# Antibody Fv design against a DUF4286 family protein from Halogeometricum borinquense

Target sequence: MKPFDRYVYELTYNVDPEARDEYDAWLAETTAEWLALEQVRGIRSEHTVECAEHDVRLRFEFGSLSNWGAFVTADGTRRRLDQLRRMTDRLEVALWKPAAIPVGAVTVGAESSASE

Starting Fv, numbered sequentially along each chain: VH: EVQLQESGPSLVKPSQTLSLTCSVTGDPLVRLLQSWIRKFPGNKLEYMGYILSGGGTDYHPSLKSRISITRDTSKNQYYLQLNSVTTEDTATYYCASLVGFVWGAGTTVTVSS VL: DIVLTQSPATLSVTPGDSVSLSCRASQSIGRSLHWYQQKSHESPRLLIKYASTLESGIPSRFSGSGSGTDFTLSINSVETEDFGMYFCQQDDNDQFTFGGGTKLEIK

All structures and binding outcomes here are computed predictions, with no experimental measurements behind them.

## Trial 1: heavy-chain L33D and G54V

Versus the starting design, our initial reference, heavy-chain L33D with G54V is predicted to bind far worse. In the reference, L33 in CDR-H1 rests against target L65, and G54 in CDR-H2 shares a backbone hydrogen bond with target L95. The variant cannot be placed reliably. A charge beside leucine or a branched residue replacing glycine could each be responsible.

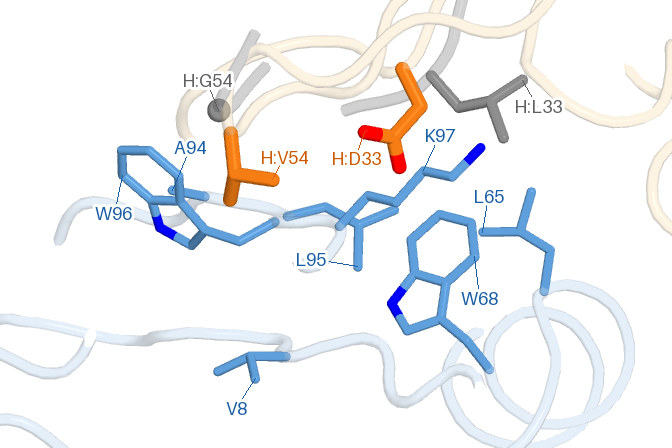
Heavy-chain L33D and G54V laid onto the earlier pose near target L65, W68 and L95, with old side chains gray, new ones orange and target residues blue. Each close-up shows one of several predicted models, with close polar atoms joined by dashes; the description keeps to bonds found in a majority of the models.

## Trial 2: heavy-chain Y50Q

The predicted verdict on heavy-chain Y50Q is detrimental. This CDR-H2 tyrosine covers target L65 and hydrogen-bonds to target K97, while the glutamine variant yields no dependable pose. Glutamine can still form hydrogen bonds, so the missing ring is the likelier problem.

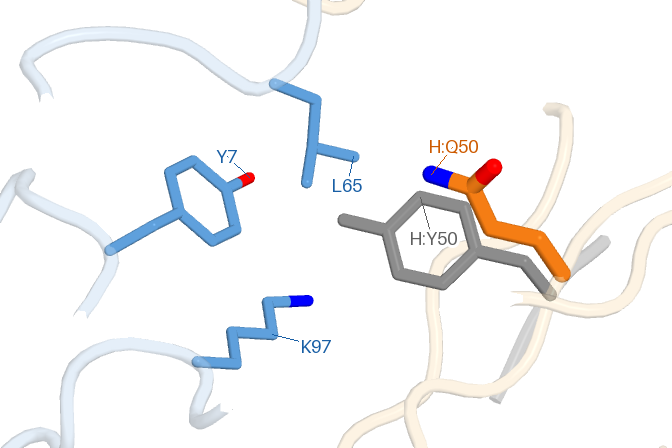
Heavy-chain Y50Q with target Y7, L65 and K97.

## Trial 3: light-chain D91V

For light-chain D91V, predicted affinity rises, and the variant becomes the reference. The CDR-L3 aspartate hydrogen-bonds to target S66, which valine only grazes. Elsewhere, heavy-chain L52, L98 and F101 gain contacts with target L65, W68 and T73, respectively, while some packing against target Y7 and W68 disappears. One hydrogen bond may not repay the cost of shielding a carboxylate from water.

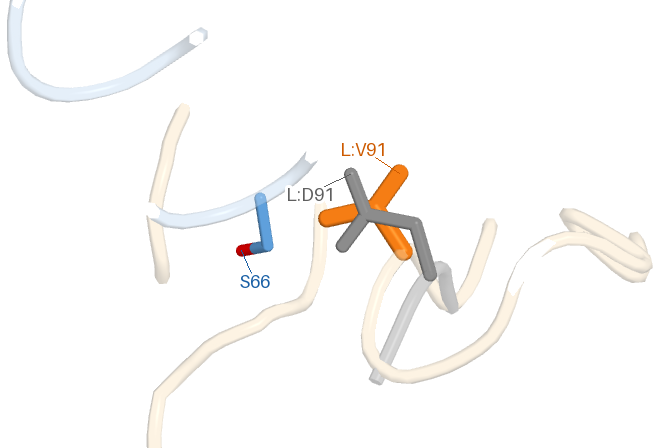
Light-chain D91V with target S66.

## Trial 4: heavy-chain L32W and light-chain Y50N

With heavy-chain L32W and light-chain Y50N, the reference is expected to remain by far the better binder. L32 in CDR-H1 nestles among target Y9, W68, V93, A94 and L95. Y50 in CDR-L2 lies against target G69 and A70 and hydrogen-bonds to the backbone of S66 and A70. No trustworthy pose emerges, possibly because tryptophan is too bulky, asparagine too short, or both.

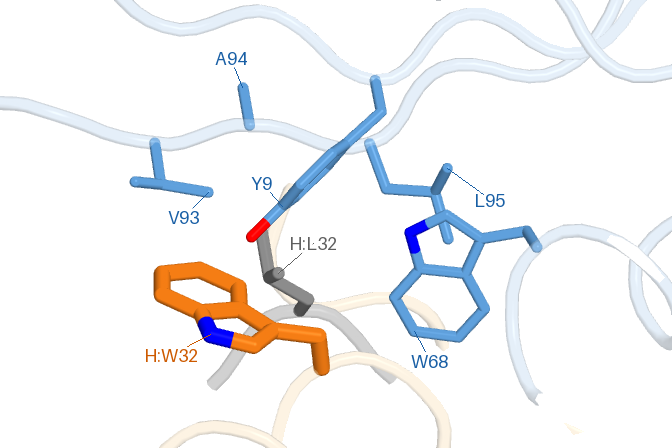
Heavy-chain L32W with target Y9, W68, V93, A94 and L95.

## Trial 5: heavy-chain P28I

Versus the reference, heavy-chain P28I is predicted to bind about equally well and is not kept. Isoleucine turns the CDR-H1 proline's glancing contact with target V93 into fuller packing, which apparently adds little.

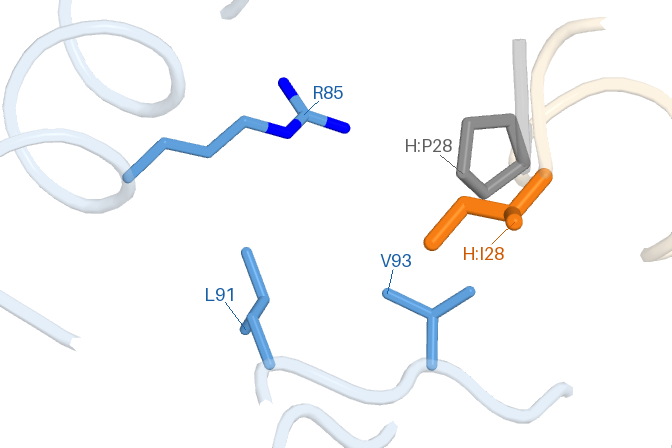
Heavy-chain P28I with target R85, L91 and V93.

## Trial 6: heavy-chain L98F

The computed verdict on heavy-chain L98F is inconsequential, so the reference stays. Leucine and phenylalanine at this CDR-H3 position both lean on target W68, and the ring finds no additional partner.

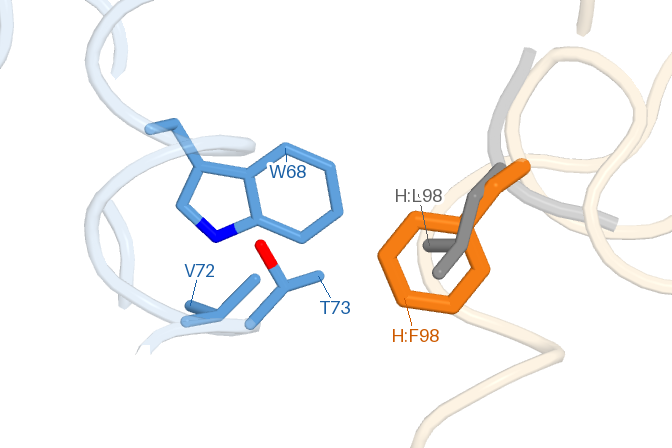
Heavy-chain L98F with target W68, V72 and T73.

## Trial 7: light-chain V91N

For light-chain V91N, predicted affinity falls sharply. Like valine, asparagine only skims target S66. The heavy chain loses its Y50 hydrogen bond to target K97, and several packing changes from trial 3 reverse. Since valine outperforms both aspartate and neutral asparagine, the position seems to favor nonpolar character beyond mere absence of charge.

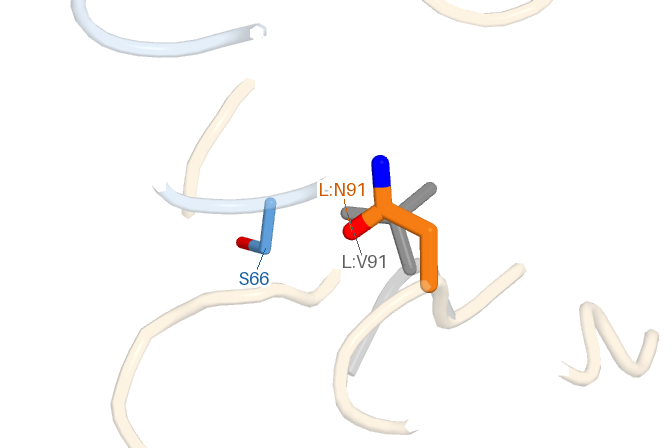
Light-chain V91N with target S66.

## Trial 8: light-chain F96G

If light-chain F96G goes ahead, the reference is predicted to be the better binder. The CDR-L3 phenylalanine sits against target L65, whereas glycine makes no lasting target contact. Removing the ring probably leaves that leucine less well covered.

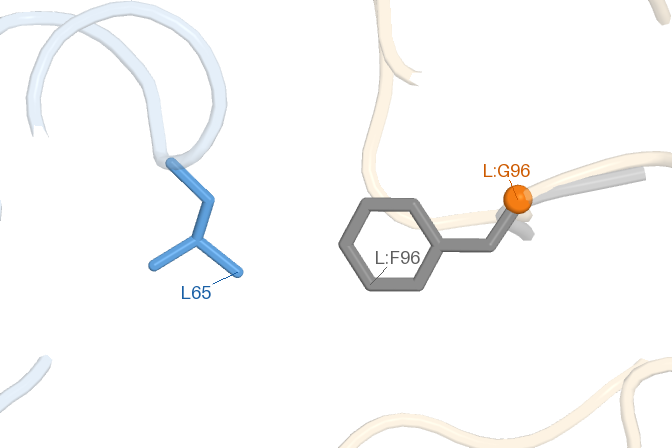
Light-chain F96G with target L65.

## Trial 9: heavy-chain Q34I and G56D

Versus the reference, heavy-chain Q34I with G56D is predicted to bind better, and both are carried forward. Neither residue at CDR-H1 position 34 keeps contact with the target. In CDR-H2, G56 only brushes target K97, but aspartate lies along it and hydrogen-bonds to its backbone. Heavy-chain Y50 and T57 lose their hydrogen bonds to K97, while light-chain V91 settles against target S66. An acid beside lysine is plausibly favorable, though Q34I may contribute indirectly and neither mutation is tested alone.

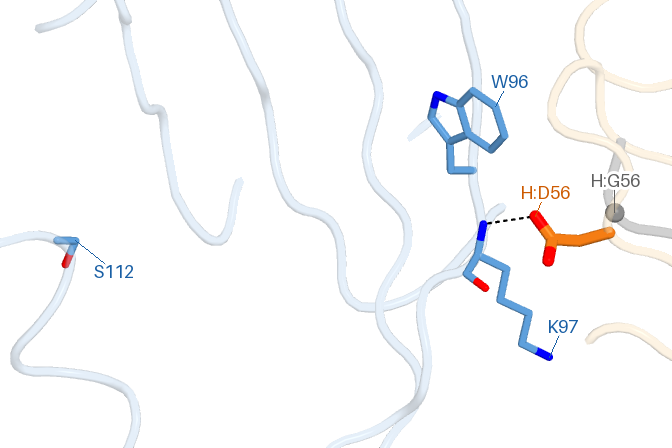
Heavy-chain G56D with target W96 and K97.

## Trial 10: light-chain Q95N

Light-chain Q95N is predicted to be inconsequential and is dropped. Neither amide at this CDR-L3 position steadily engages the target. Light-chain V91 loses its packing against target S66 at no evident cost.

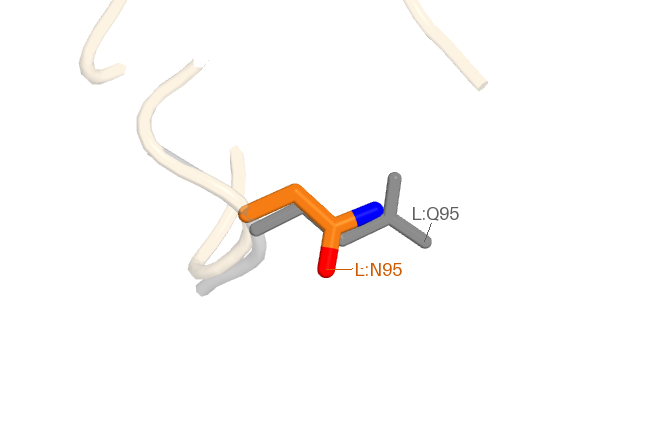
Light-chain Q95N, with no target residue close enough to be drawn.

## Trial 11: heavy-chain L32Y

For heavy-chain L32Y, expected affinity falls steeply. Tyrosine keeps the leucine's contact with target V93 but loses Y9, W68, A94 and L95, and heavy-chain L52 comes away from target L65. A regained hydrogen bond from heavy-chain T57 to target K97 does not compensate. The pocket appears too tight for a large aromatic, consistent with trial 4.

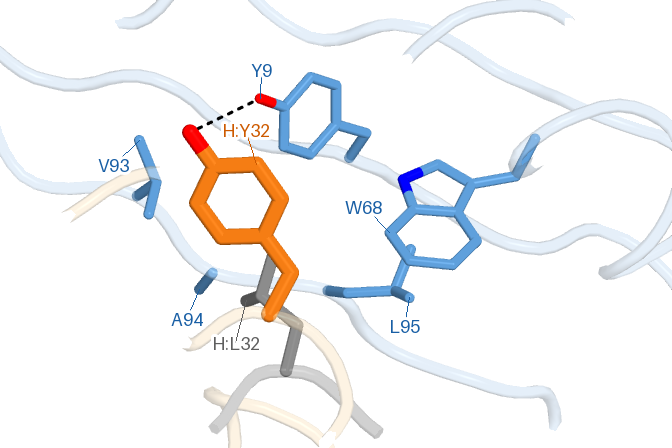
Heavy-chain L32Y with target Y9, W68, V93, A94 and L95.

## Trial 12: heavy-chain L98F

If heavy-chain L98F goes ahead now, the reference is predicted to be outperformed, so this variant replaces it. L98 has no persistent target contact in this background, whereas phenylalanine reaches both target L65 and W68. Heavy-chain V99 also meets target T73, although light-chain V91 eases off target S66. The contrast with trial 6 suggests that Q34I, G56D or both alter the fit enough for the ring to be useful.

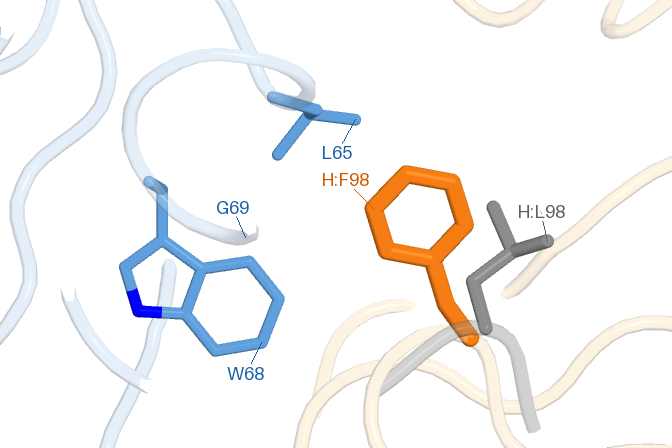
Heavy-chain L98F with target L65, W68 and G69.

## Trial 13: light-chain D94L

Versus the reference, light-chain D94L is predicted to bind far worse. The CDR-L3 aspartate hydrogen-bonds to target Y7, despite lying near the like-charged target D5. Leucine gives up that bond and contacts target L65, which heavy-chain F98 and light-chain F96 both lose. It may displace those rings, a cost that new contacts with target Y7, G69 and V93 fail to offset.

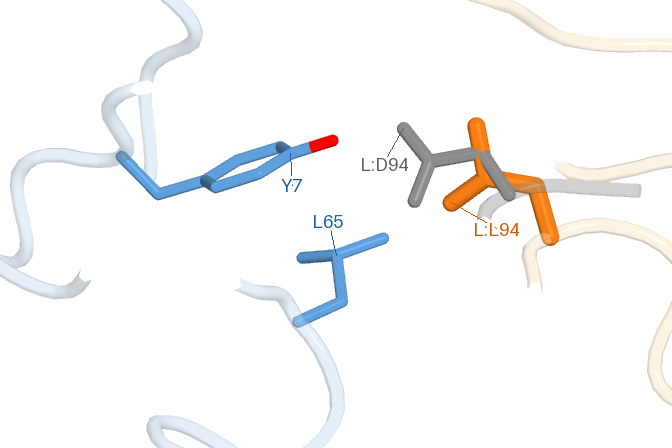
Light-chain D94L with target Y7 and L65.

## Trial 14: light-chain K49T and D92W

The modelled verdict on light-chain K49T with D92W is detrimental. Framework K49 loses its faint contact with target T73, and CDR-L3 position 92 has no stable target partner before or after. Light-chain S32 loses its hydrogen bond to target S66, and heavy-chain F98 and V99 leave target L65 and T73. The harm looks indirect, and the contacts do not reveal which mutation causes it.

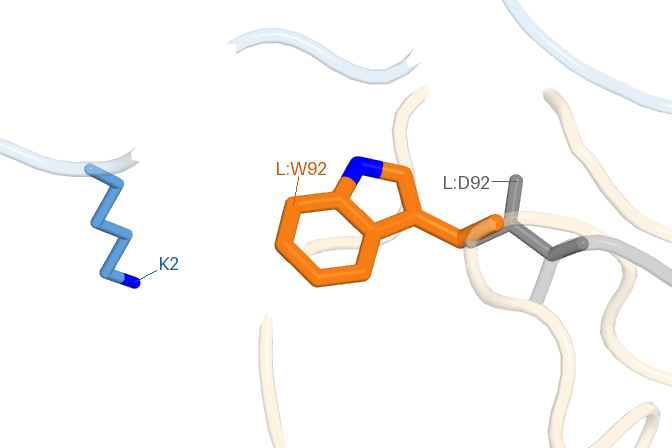
Light-chain D92W with target K2.

## Trial 15: heavy-chain L29I and L52G

For heavy-chain L29I with L52G, predicted affinity falls a long way. L29 in CDR-H1 fits against target Y9 and V72, while isoleucine merely grazes Y9 and V93. Glycine forfeits the CDR-H2 leucine's contacts with target L65, L95 and W96. Both positions lose hydrophobic packing, so either could drive the decline.

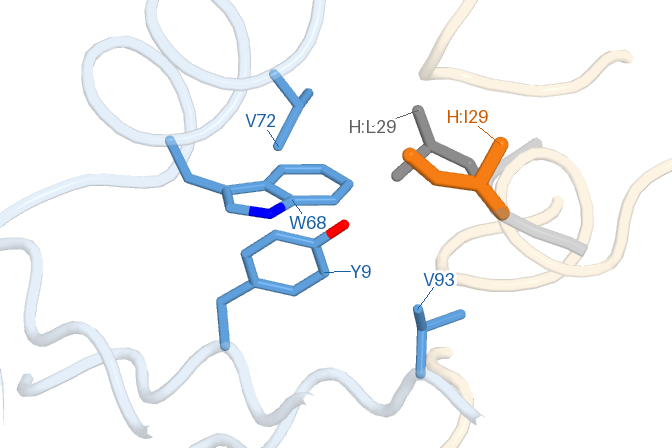
Heavy-chain L29I with target Y9, W68, V72 and V93.

## The best design

The best design carries light-chain D91V and heavy-chain Q34I, G56D and L98F. It is predicted to bind far better than the starting Fv, with a confidently modelled interface.

Final sequence: VH: EVQLQESGPSLVKPSQTLSLTCSVTGDPLVRLLISWIRKFPGNKLEYMGYILSGGDTDYHPSLKSRISITRDTSKNQYYLQLNSVTTEDTATYYCASFVGFVWGAGTTVTVSS VL: DIVLTQSPATLSVTPGDSVSLSCRASQSIGRSLHWYQQKSHESPRLLIKYASTLESGIPSRFSGSGSGTDFTLSINSVETEDFGMYFCQQVDNDQFTFGGGTKLEIK

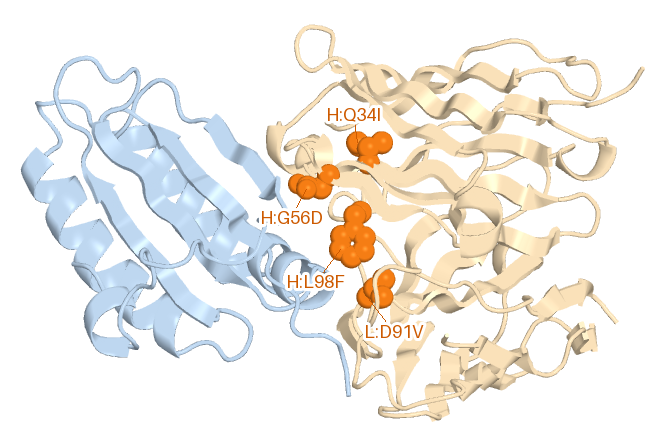
The final complex, with the target pale blue, the binder pale orange and side chains that differ from the start as orange spheres.

## What this target wants

The predictions favor hydrophobic cover over the target helix at L65 and W68, supplied by heavy-chain L33, Y50, L52, F98 and V99 and light-chain F96. They also favor a leucine-sized residue at heavy-chain 32, between target W68 and the strands carrying Y9 and V93 to L95, with heavy-chain L29 nearby. Light-chain 91 does best as nonpolar valine.

The preferred model adds specific polar contacts: heavy-chain S53, G54 and D56 to the target backbone at L95 and K97, light-chain S32 and Y50 around target S66 and A70, and light-chain D94 to target Y7.

The predictions argue against large aromatics at heavy-chain 32, aspartate or asparagine at light-chain 91, leucine at light-chain 94, and removing the rings that cover target L65.